# Fitting a helical minibinder to a cupin surface

How can a binder cover exposed aromatic rings and prolines while also satisfying the charged side chains and backbone groups among them? That is the problem posed by this site on a cupin domain-containing protein from an unclassified Symploca. All structures and binding outcomes here are computed, not measured.

Target sequence: MNPDSRIVESDTLNWETWLPEQQTDRGNVFWKTIISSDRTVSQDLTLGLAVIPPGEALHPHQHDQSEVYYILEGTGVMFLGKNEHAVKTGTAIYMPGNALHSLKNTGSKPLQFLYVFATDSFADITYRFNSQAQSNS

Starting minibinder, 94 residues: GEDEELSAEEREELKEAAIENFIKQVIGQFEFLAEKRAKVEATGDEKAVKNFAQLAPLMMRVMGNRAERVMRLVEADDGDDDEEDDEELRAIVR

The two are predicted to dock like this:
């Protein structure tokens, strides 16, 4: 237990990922939970850092909580509902609650981004990966 | 609409593009890992160095799985009707 968990050095945090059986549906993404009330002295906000390897994606999904991404490095395509948007270093994306979204790394380098949820804890979030959002033509 | 099937020549070009794209991805991932390693080592923080060492094997496993997928699609026999393979090849290339 970190006795002063309001100030966090993210480089010392463990990397997390989906369980192997979930990766087909959810994509191959690695992240660190930096601020979350179940781990830090905090409320109302979470902060995480995610990495999507080249050619991989965080597949289409939605959740009740609103969310912001801020792209630190790499390039890709953000899908908001049916709309596509190219993203690069410095791009910020706001997702209102229950907005369908996904992020694909279309570059040759890992896509690194911060993500923020408007809720107390990352554990509050139920990710709904929608099979209909993955429908093919 | 038009037929979505690829000609044999178009499929071969798509396979070549998939290999080239994968090679670029390998290079880009190695450059990322080398740069991040250097930054973490420069901090002098031994815990940060150890935690970075956890990331590299995870990303290499994902890259290895992707390599197997790309090679399976590239080495597939063109004599069969493989519309799902064609869509997967298109997705890999972009």
């Amino acid at each position: 237990m970190n006795p002063d968990s309001r100030i966090v050095e993210s480089d010392t945090l463990n990397w997390e990922t989906w369980l192997p059986e979930q990766q087909t549906d959810r994509g191959n993404v690695f992240w660190k939970t930096i601020i979350s009330s179940d781990r830090t002295v905090s409320q109302d906000l979470t902060l995480g850092l995610a990495v999507i390897p080249p050619g991989e994606a965080l597949h289409p999904h939605q959740h009740d909580q609103s969310e912001v991404y801020y792209i630190l490095e790499g390039t890709g395509v953000m899908f908001l509902g049916k709309n596509e948007h190219a993203v690069k270093t410095g791009t910020a994306i706001y997702m209102p609650g229950n907005a369908l979204h996904s992020l694909k790394n279309t570059g040759s380098k890992p896509l690194q981004f911060l993500y923020v949820f408007a809720t107390d804890s990352f554990a509050d979030i139920t990710y709904r990966f929608n099979s209909q959002a993955q429908s093919n033509s | 609409g038009e037929d979505e099937e690829l000609s044999a020549e178009e499929r071969e070009e798509l396979k070549e593009a998939a290999i080239e794209n994968f090679i670029k991805q390998v290079i880009g991932q190695f450059e990322f890992l080398a740069e991040k390693r250097a930054k973490v080592e420069a901090t002098g923080d031994e815990k940060a160095v150890k935690n970075f060492a956890q990331l590299a094997p995870l990303m290499m496993r994902v890259m290895g799985n992707r390599a197997e997928r790309v090679m399976r699609l590239v080495e597939a026999d063109d004599g069969d009707d493989d519309e799902e393979d064609d869509e997967e090849l298109r997705a890999i290339v972009r």

Substitutions are always in the binder. Each design is built on, and compared with, the best so far, called the working design.

## 1. L55Y+L58F

In the binder's second helix, Leu55 lies against target Trp15 and Phe30, and Leu58 against Phe30. What happens when L55Y+L58F offers these rings aromatic partners?

Computed binding goes down sharply, and no reliable pose emerges. The larger rings may not fit, though either substitution could be responsible.

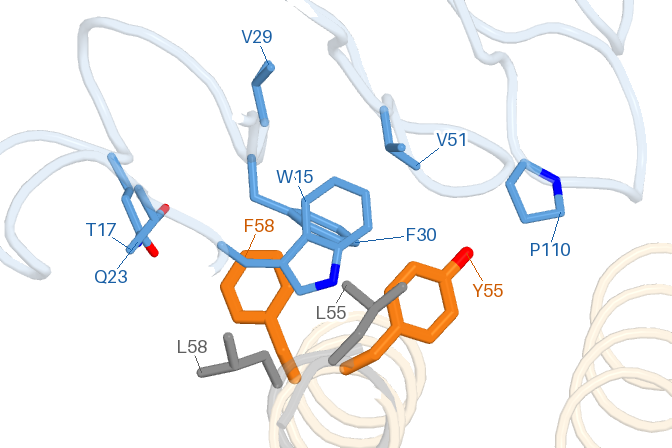
L55Y+L58F near target Trp15 and Phe30, with old side chains gray, new ones orange and target residues blue. Dashes in these pictures mark polar contacts in a single prediction; the discussion ignores those that don't recur across predictions.

## 2. N51S

Binder Asn51 touches target Thr12 and Leu13, hydrogen bonding to the Thr12 backbone. What does shortening it with N51S do?

Computed binding goes up, and this becomes the working design. Ser51 hydrogen bonds to target Lys32 and the backbones of Asp11 and Leu13, while its own backbone bonds to Trp15. Binder Gln54 also gains a bond to the Trp15 backbone. The smaller side chain probably lets the helix settle against this loop.

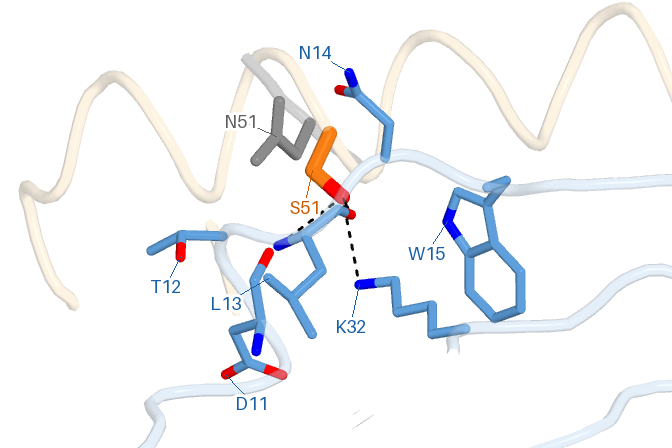
N51S beside target Asp11 through Trp15 and Lys32.

## 3. L58M+A91E

Binder Leu58 rests on target Phe30, and Ala91, in the third helix, grazes target Lys104. How does L58M+A91E fare?

The pair raises computed binding and is kept. Met58 reaches target Trp15 as well as Phe30, while Glu91 still only grazes Lys104. Flexible methionine may follow the rings better, but the added negative charge could also contribute.

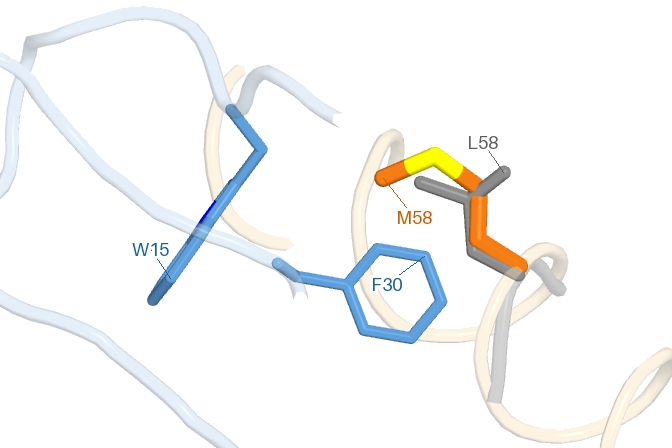
L58M beside target Trp15 and Phe30.

## 4. D45S+E75L

Asp45, in a binder loop, brushes target Thr12, while binder Glu75 has no lasting target contact. Does removing both charges with D45S+E75L matter?

Computed binding stays about level, so neither is kept. Both positions remain peripheral, which may explain the result, although a salt bridge appears between binder Arg66 and target Glu56.

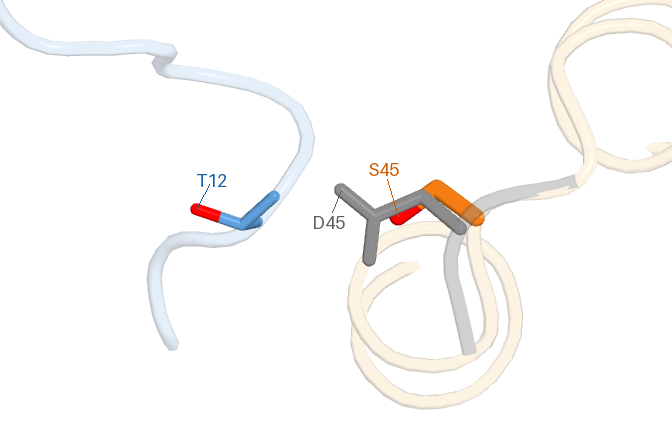
D45S near target Thr12.

## 5. A17E+V40A

In the binder's first helix, Ala17 has no regular target partner and Val40 skims target Asp11. What follows from A17E+V40A?

Computed binding goes up, and both carry forward. Neither new residue holds a target contact. Elsewhere, binder Phe32 meets target Val51, and binder Lys36 and Ser51 gain hydrogen bonds to target Gln112 and Trp15, respectively. The contacts do not reveal how the substitutions bring this about.

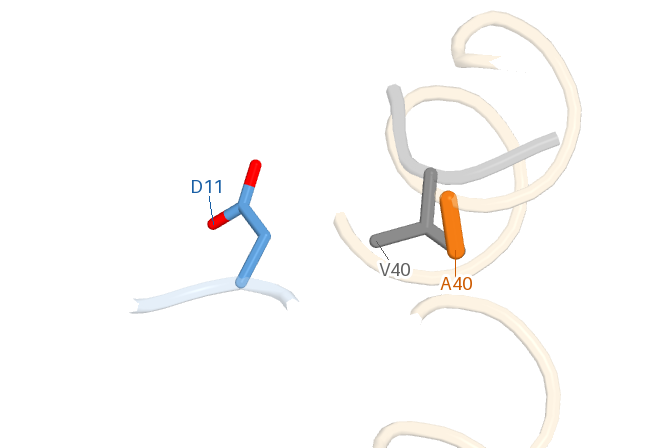
V40A near target Asp11.

## 6. Q29T

Binder Gln29 lightly touches target Pro53, Pro54, Ser108 and Pro110. What does the shorter, branched side chain of Q29T change?

There is little change in computed binding, and Gln29 stays. Thr29 brushes the same residues except Pro53, suggesting that neither side chain contributes much.

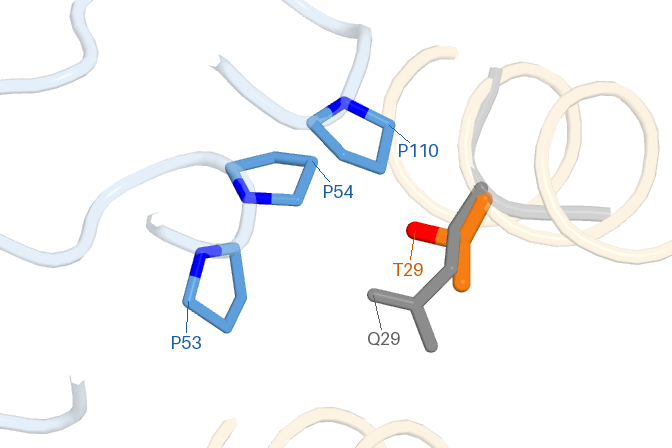
Q29T near target Pro53, Pro54 and Pro110.

## 7. S51N+L55I

Binder Ser51 bonds to target Asp11, Leu13, Trp15 and Lys32, while binder Leu55 spans Trp15 and Phe30. Where does S51N+L55I lead?

Computed binding falls steeply, and the pair is dropped. Asn51 lacks the bond to the Leu13 backbone, and Ile55 misses Phe30. Asparagine has already fared worse than serine here, and isoleucine's branching near the backbone may add to the cost.

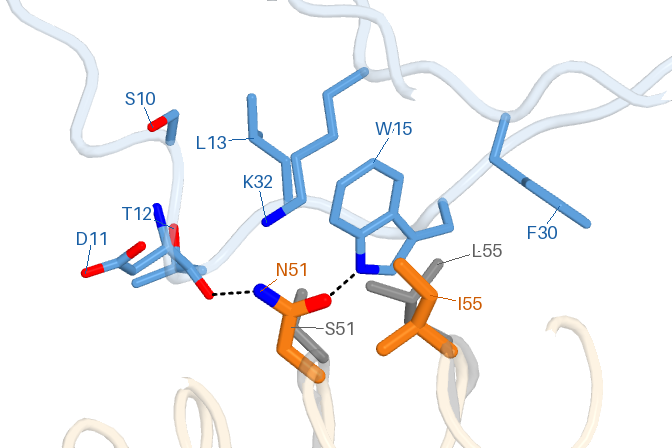
S51N+L55I among target Asp11, Leu13, Trp15, Phe30 and Lys32.

## 8. S51T+R61Y

Binder Ser51 sits within that hydrogen bond network, whereas Arg61 has no persistent target contact. What comes of S51T+R61Y, which retains a hydroxyl at position 51?

The result is a large drop in computed binding, with no dependable pose, so the working design stands. Threonine's extra methyl group may crowd the target loop, but an effect of Tyr61 cannot be excluded.

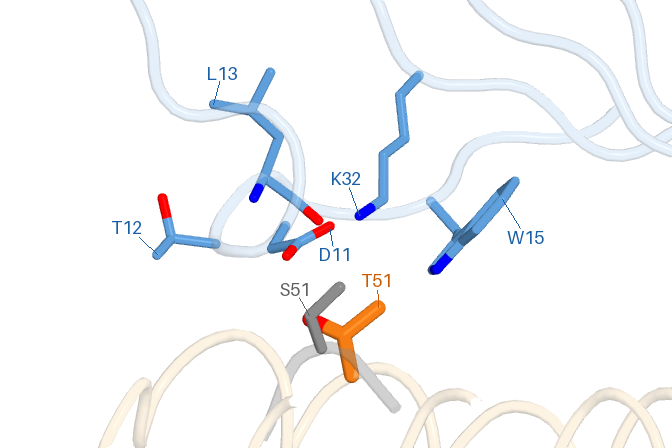
S51T laid onto the earlier design's pose, near target Asp11, Thr12, Leu13, Trp15 and Lys32.

## 9. Q29F+E91H

Binder Gln29 skirts the target's prolines, and Glu91 now forms a salt bridge with target Lys104. How does Q29F+E91H compare?

Computed binding goes down, and neither is retained. Phe29 only grazes target Ser108 and Pro110, while His91 replaces the salt bridge with a hydrogen bond. A poorly buried ring, the lost charge pairing or both may be responsible.

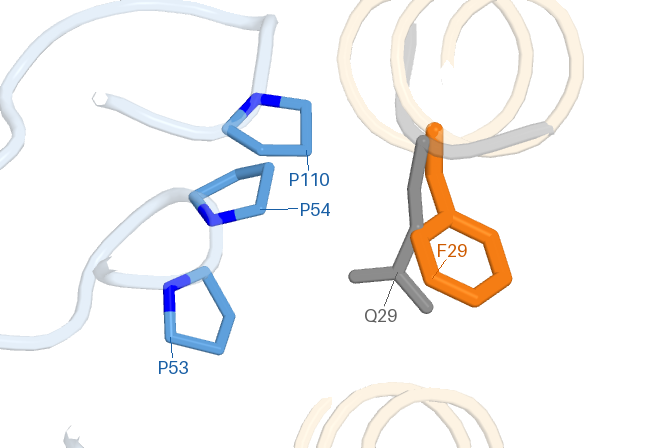
Q29F near target Pro53, Pro54 and Pro110.

## 10. K24M+M59Y

Binder Lys24 brushes target Ser108, and Met59 nestles among target Phe30, Val51, Pro53 and Pro110. What is the effect of K24M+M59Y?

It lowers computed binding and is set aside. The binder adopts a different pose, with Tyr59 touching target Thr17 and Phe30 and hydrogen bonding to Gln23 and Asn28. Methionine's nonpolar niche may not accommodate a rigid ring bearing a hydroxyl.

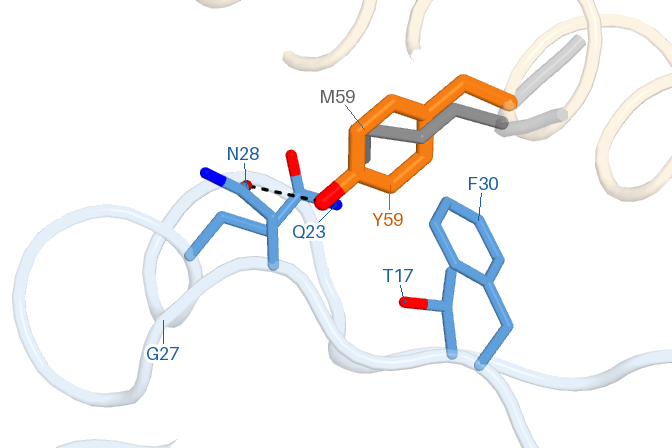
M59Y with the old binder laid onto the new pose, near target Thr17, Gln23, Asn28 and Phe30.

## 11. G28E+K36R

Binder Gly28 lies at the fringe of target Ser108, Lys109 and Pro110, and Lys36 hydrogen bonds to target Gln112. What happens when G28E+K36R enlarges both?

Down goes computed binding, leaving the working design unchanged. Glu28 meets Ser108 and Lys109. Arg36 keeps the Gln112 bond and reaches target Trp15, but approaches the target's positive Lys32. That repulsion, with binder Met59 losing target Val51 and Pro53, may outweigh the gains.

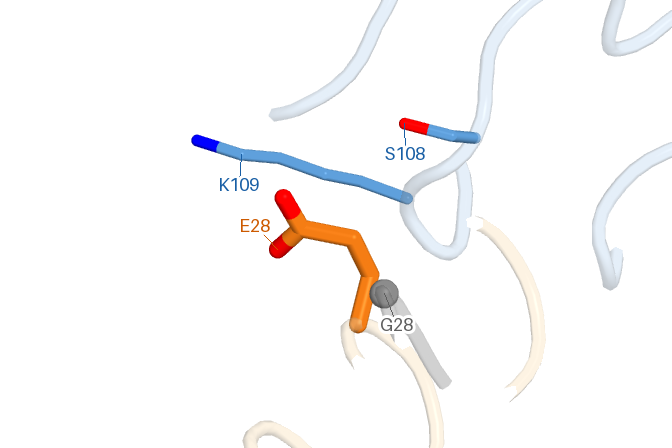
G28E beside target Ser108 and Lys109.

## 12. F32W+M60E

Binder Phe32 covers target Val51 and Pro110, while Met60 makes no sustained target contact. Which way does F32W+M60E move the prediction?

Computed binding goes up, and both join the working design. Trp32 keeps those contacts and hydrogen bonds to target Glu73, while binder Lys36 trades its Gln112 bond for a salt bridge with Glu73. Tryptophan's ring NH plausibly suits this border between nonpolar and acidic surface. Glu60 stays off the interface, though its contribution is not tested separately.

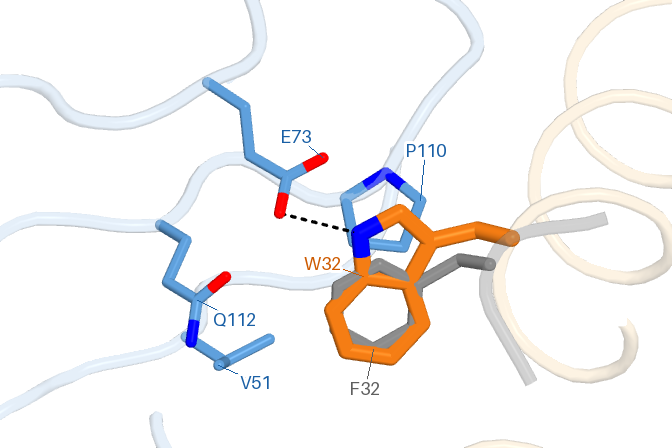
F32W among target Val51, Glu73, Pro110 and Gln112.

## 13. W32L+V62L

Binder Trp32 engages target Val51, Glu73 and Pro110, and Val62 sits against target Asn28, Phe30, Pro53 and Glu56. How do the leucines of W32L+V62L perform?

They send computed binding far down and are discarded. Leu32 retains only Pro110, Leu62 loses Glu56, and binder Lys36 loses its salt bridge. Leucine may be too small at 32, where it also cannot supply the hydrogen bond, or too long at 62.

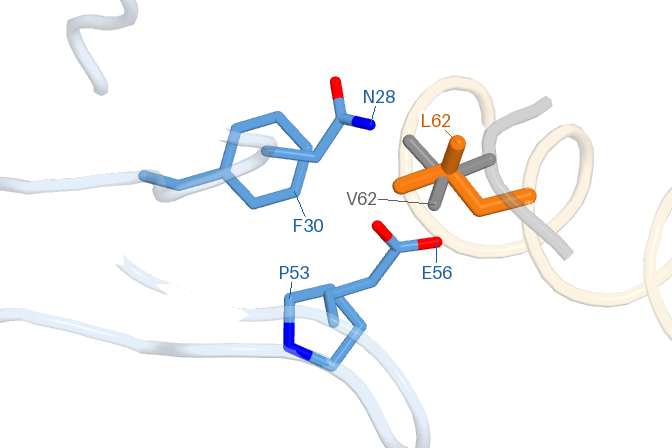
V62L among target Asn28, Phe30, Pro53 and Glu56.

## 14. N65Q

Asn65, in the binder's second helix, has no stable target partner. Does lengthening it with N65Q make a difference?

Computed binding is essentially unchanged, and Asn65 remains. Gln65 just reaches target Asn28, probably too lightly to matter.

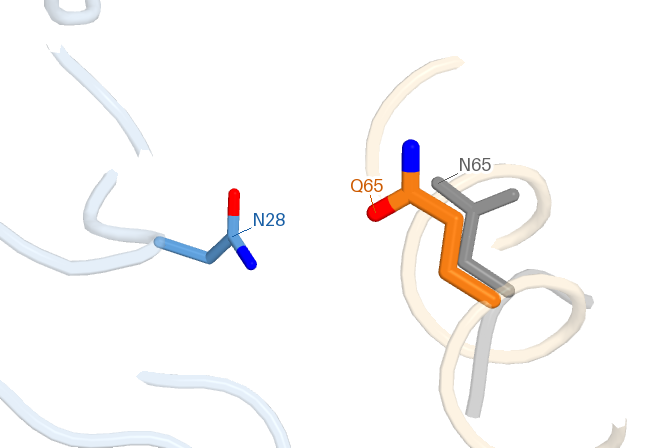
N65Q near target Asn28.

## 15. K24A+M59L

Binder Lys24 still skims target Ser108, and Met59 contacts target Phe30, Val51, Pro53 and Pro110. What does K24A+M59L bring?

Computed binding holds roughly steady, and the pair is not adopted. Ala24 also skims Ser108. Leu59 keeps only Phe30 and Pro53, while binder Gln29 gains a backbone hydrogen bond with Ser108. Gains and losses may offset each other.

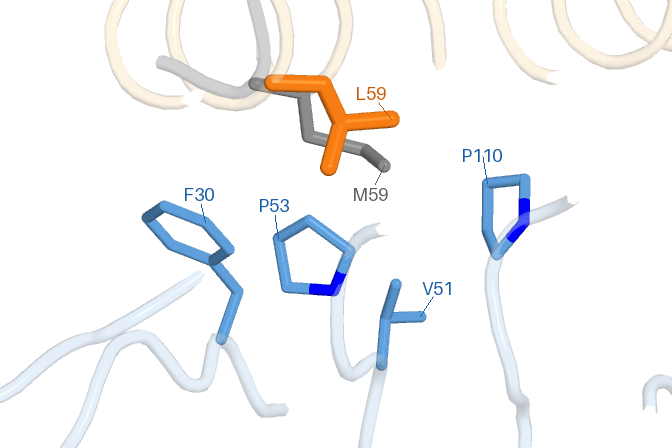
M59L among target Phe30, Val51, Pro53 and Pro110.

## 16. A48K+S51Y

Binder Ala48 rests against target Asp11, beside the hydrogen bonds of binder Ser51. What results when A48K+S51Y adds a positive charge and a ring?

Computed binding goes down, so both are left behind. Lys48 forms a salt bridge with Asp11, and Tyr51 lies along target Asp11 through Asn14 without serine's hydrogen bonds. Losing those bonds probably costs more than the charge pair returns.

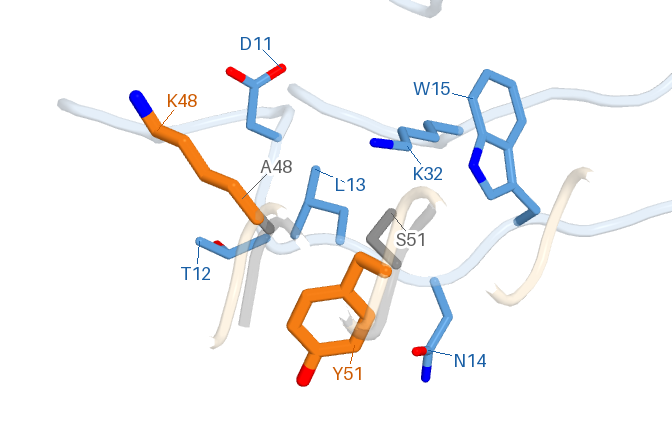
A48K+S51Y beside target Asp11 through Trp15 and Lys32.

## What the predictions favor

Design 12 is the best overall, carrying A17E+F32W+V40A+N51S+L58M+M60E+A91E. Its computed binding is far above that of the start, and its interface is confidently predicted.

Final sequence: GEDEELSAEEREELKEEAIENFIKQVIGQFEWLAEKRAKAEATGDEKAVKSFAQLAPMMERVMGNRAERVMRLVEADDGDDDEEDDEELREIVR

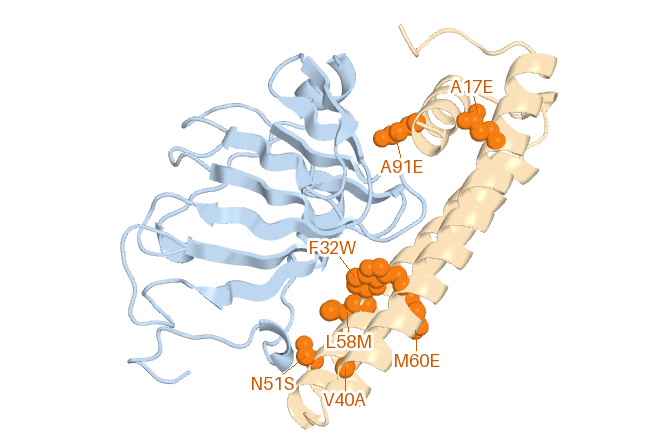
The final complex, with the target pale blue, the binder pale orange and side chains that differ from the start as orange spheres.

The predictions favor a small hydrogen bonding side chain at binder position 51, facing target Asp11 through Trp15 and Lys32. Serine there is the only improvement isolated by a single substitution; the other preferences are inferred from paired changes and contacts.

Around target Trp15, Phe30 and Pro53, they favor nonaromatic, hydrophobic side chains: binder Leu55, Met58, Met59 and Val62, with leucine apparently tolerated at 59. Polar partners border this patch. Binder Trp32 covers target Val51 and Pro110 while joining binder Lys36 at target Glu73, and binder Arg66 pairs with target Glu56.

They argue against residues larger than serine at 51, aromatic rings at 55, 58 or 59, leucines at 32 and 62 together, and added positive charge near target Lys32. New contacts seem to help most when they leave the central packing and hydrogen bonds in place.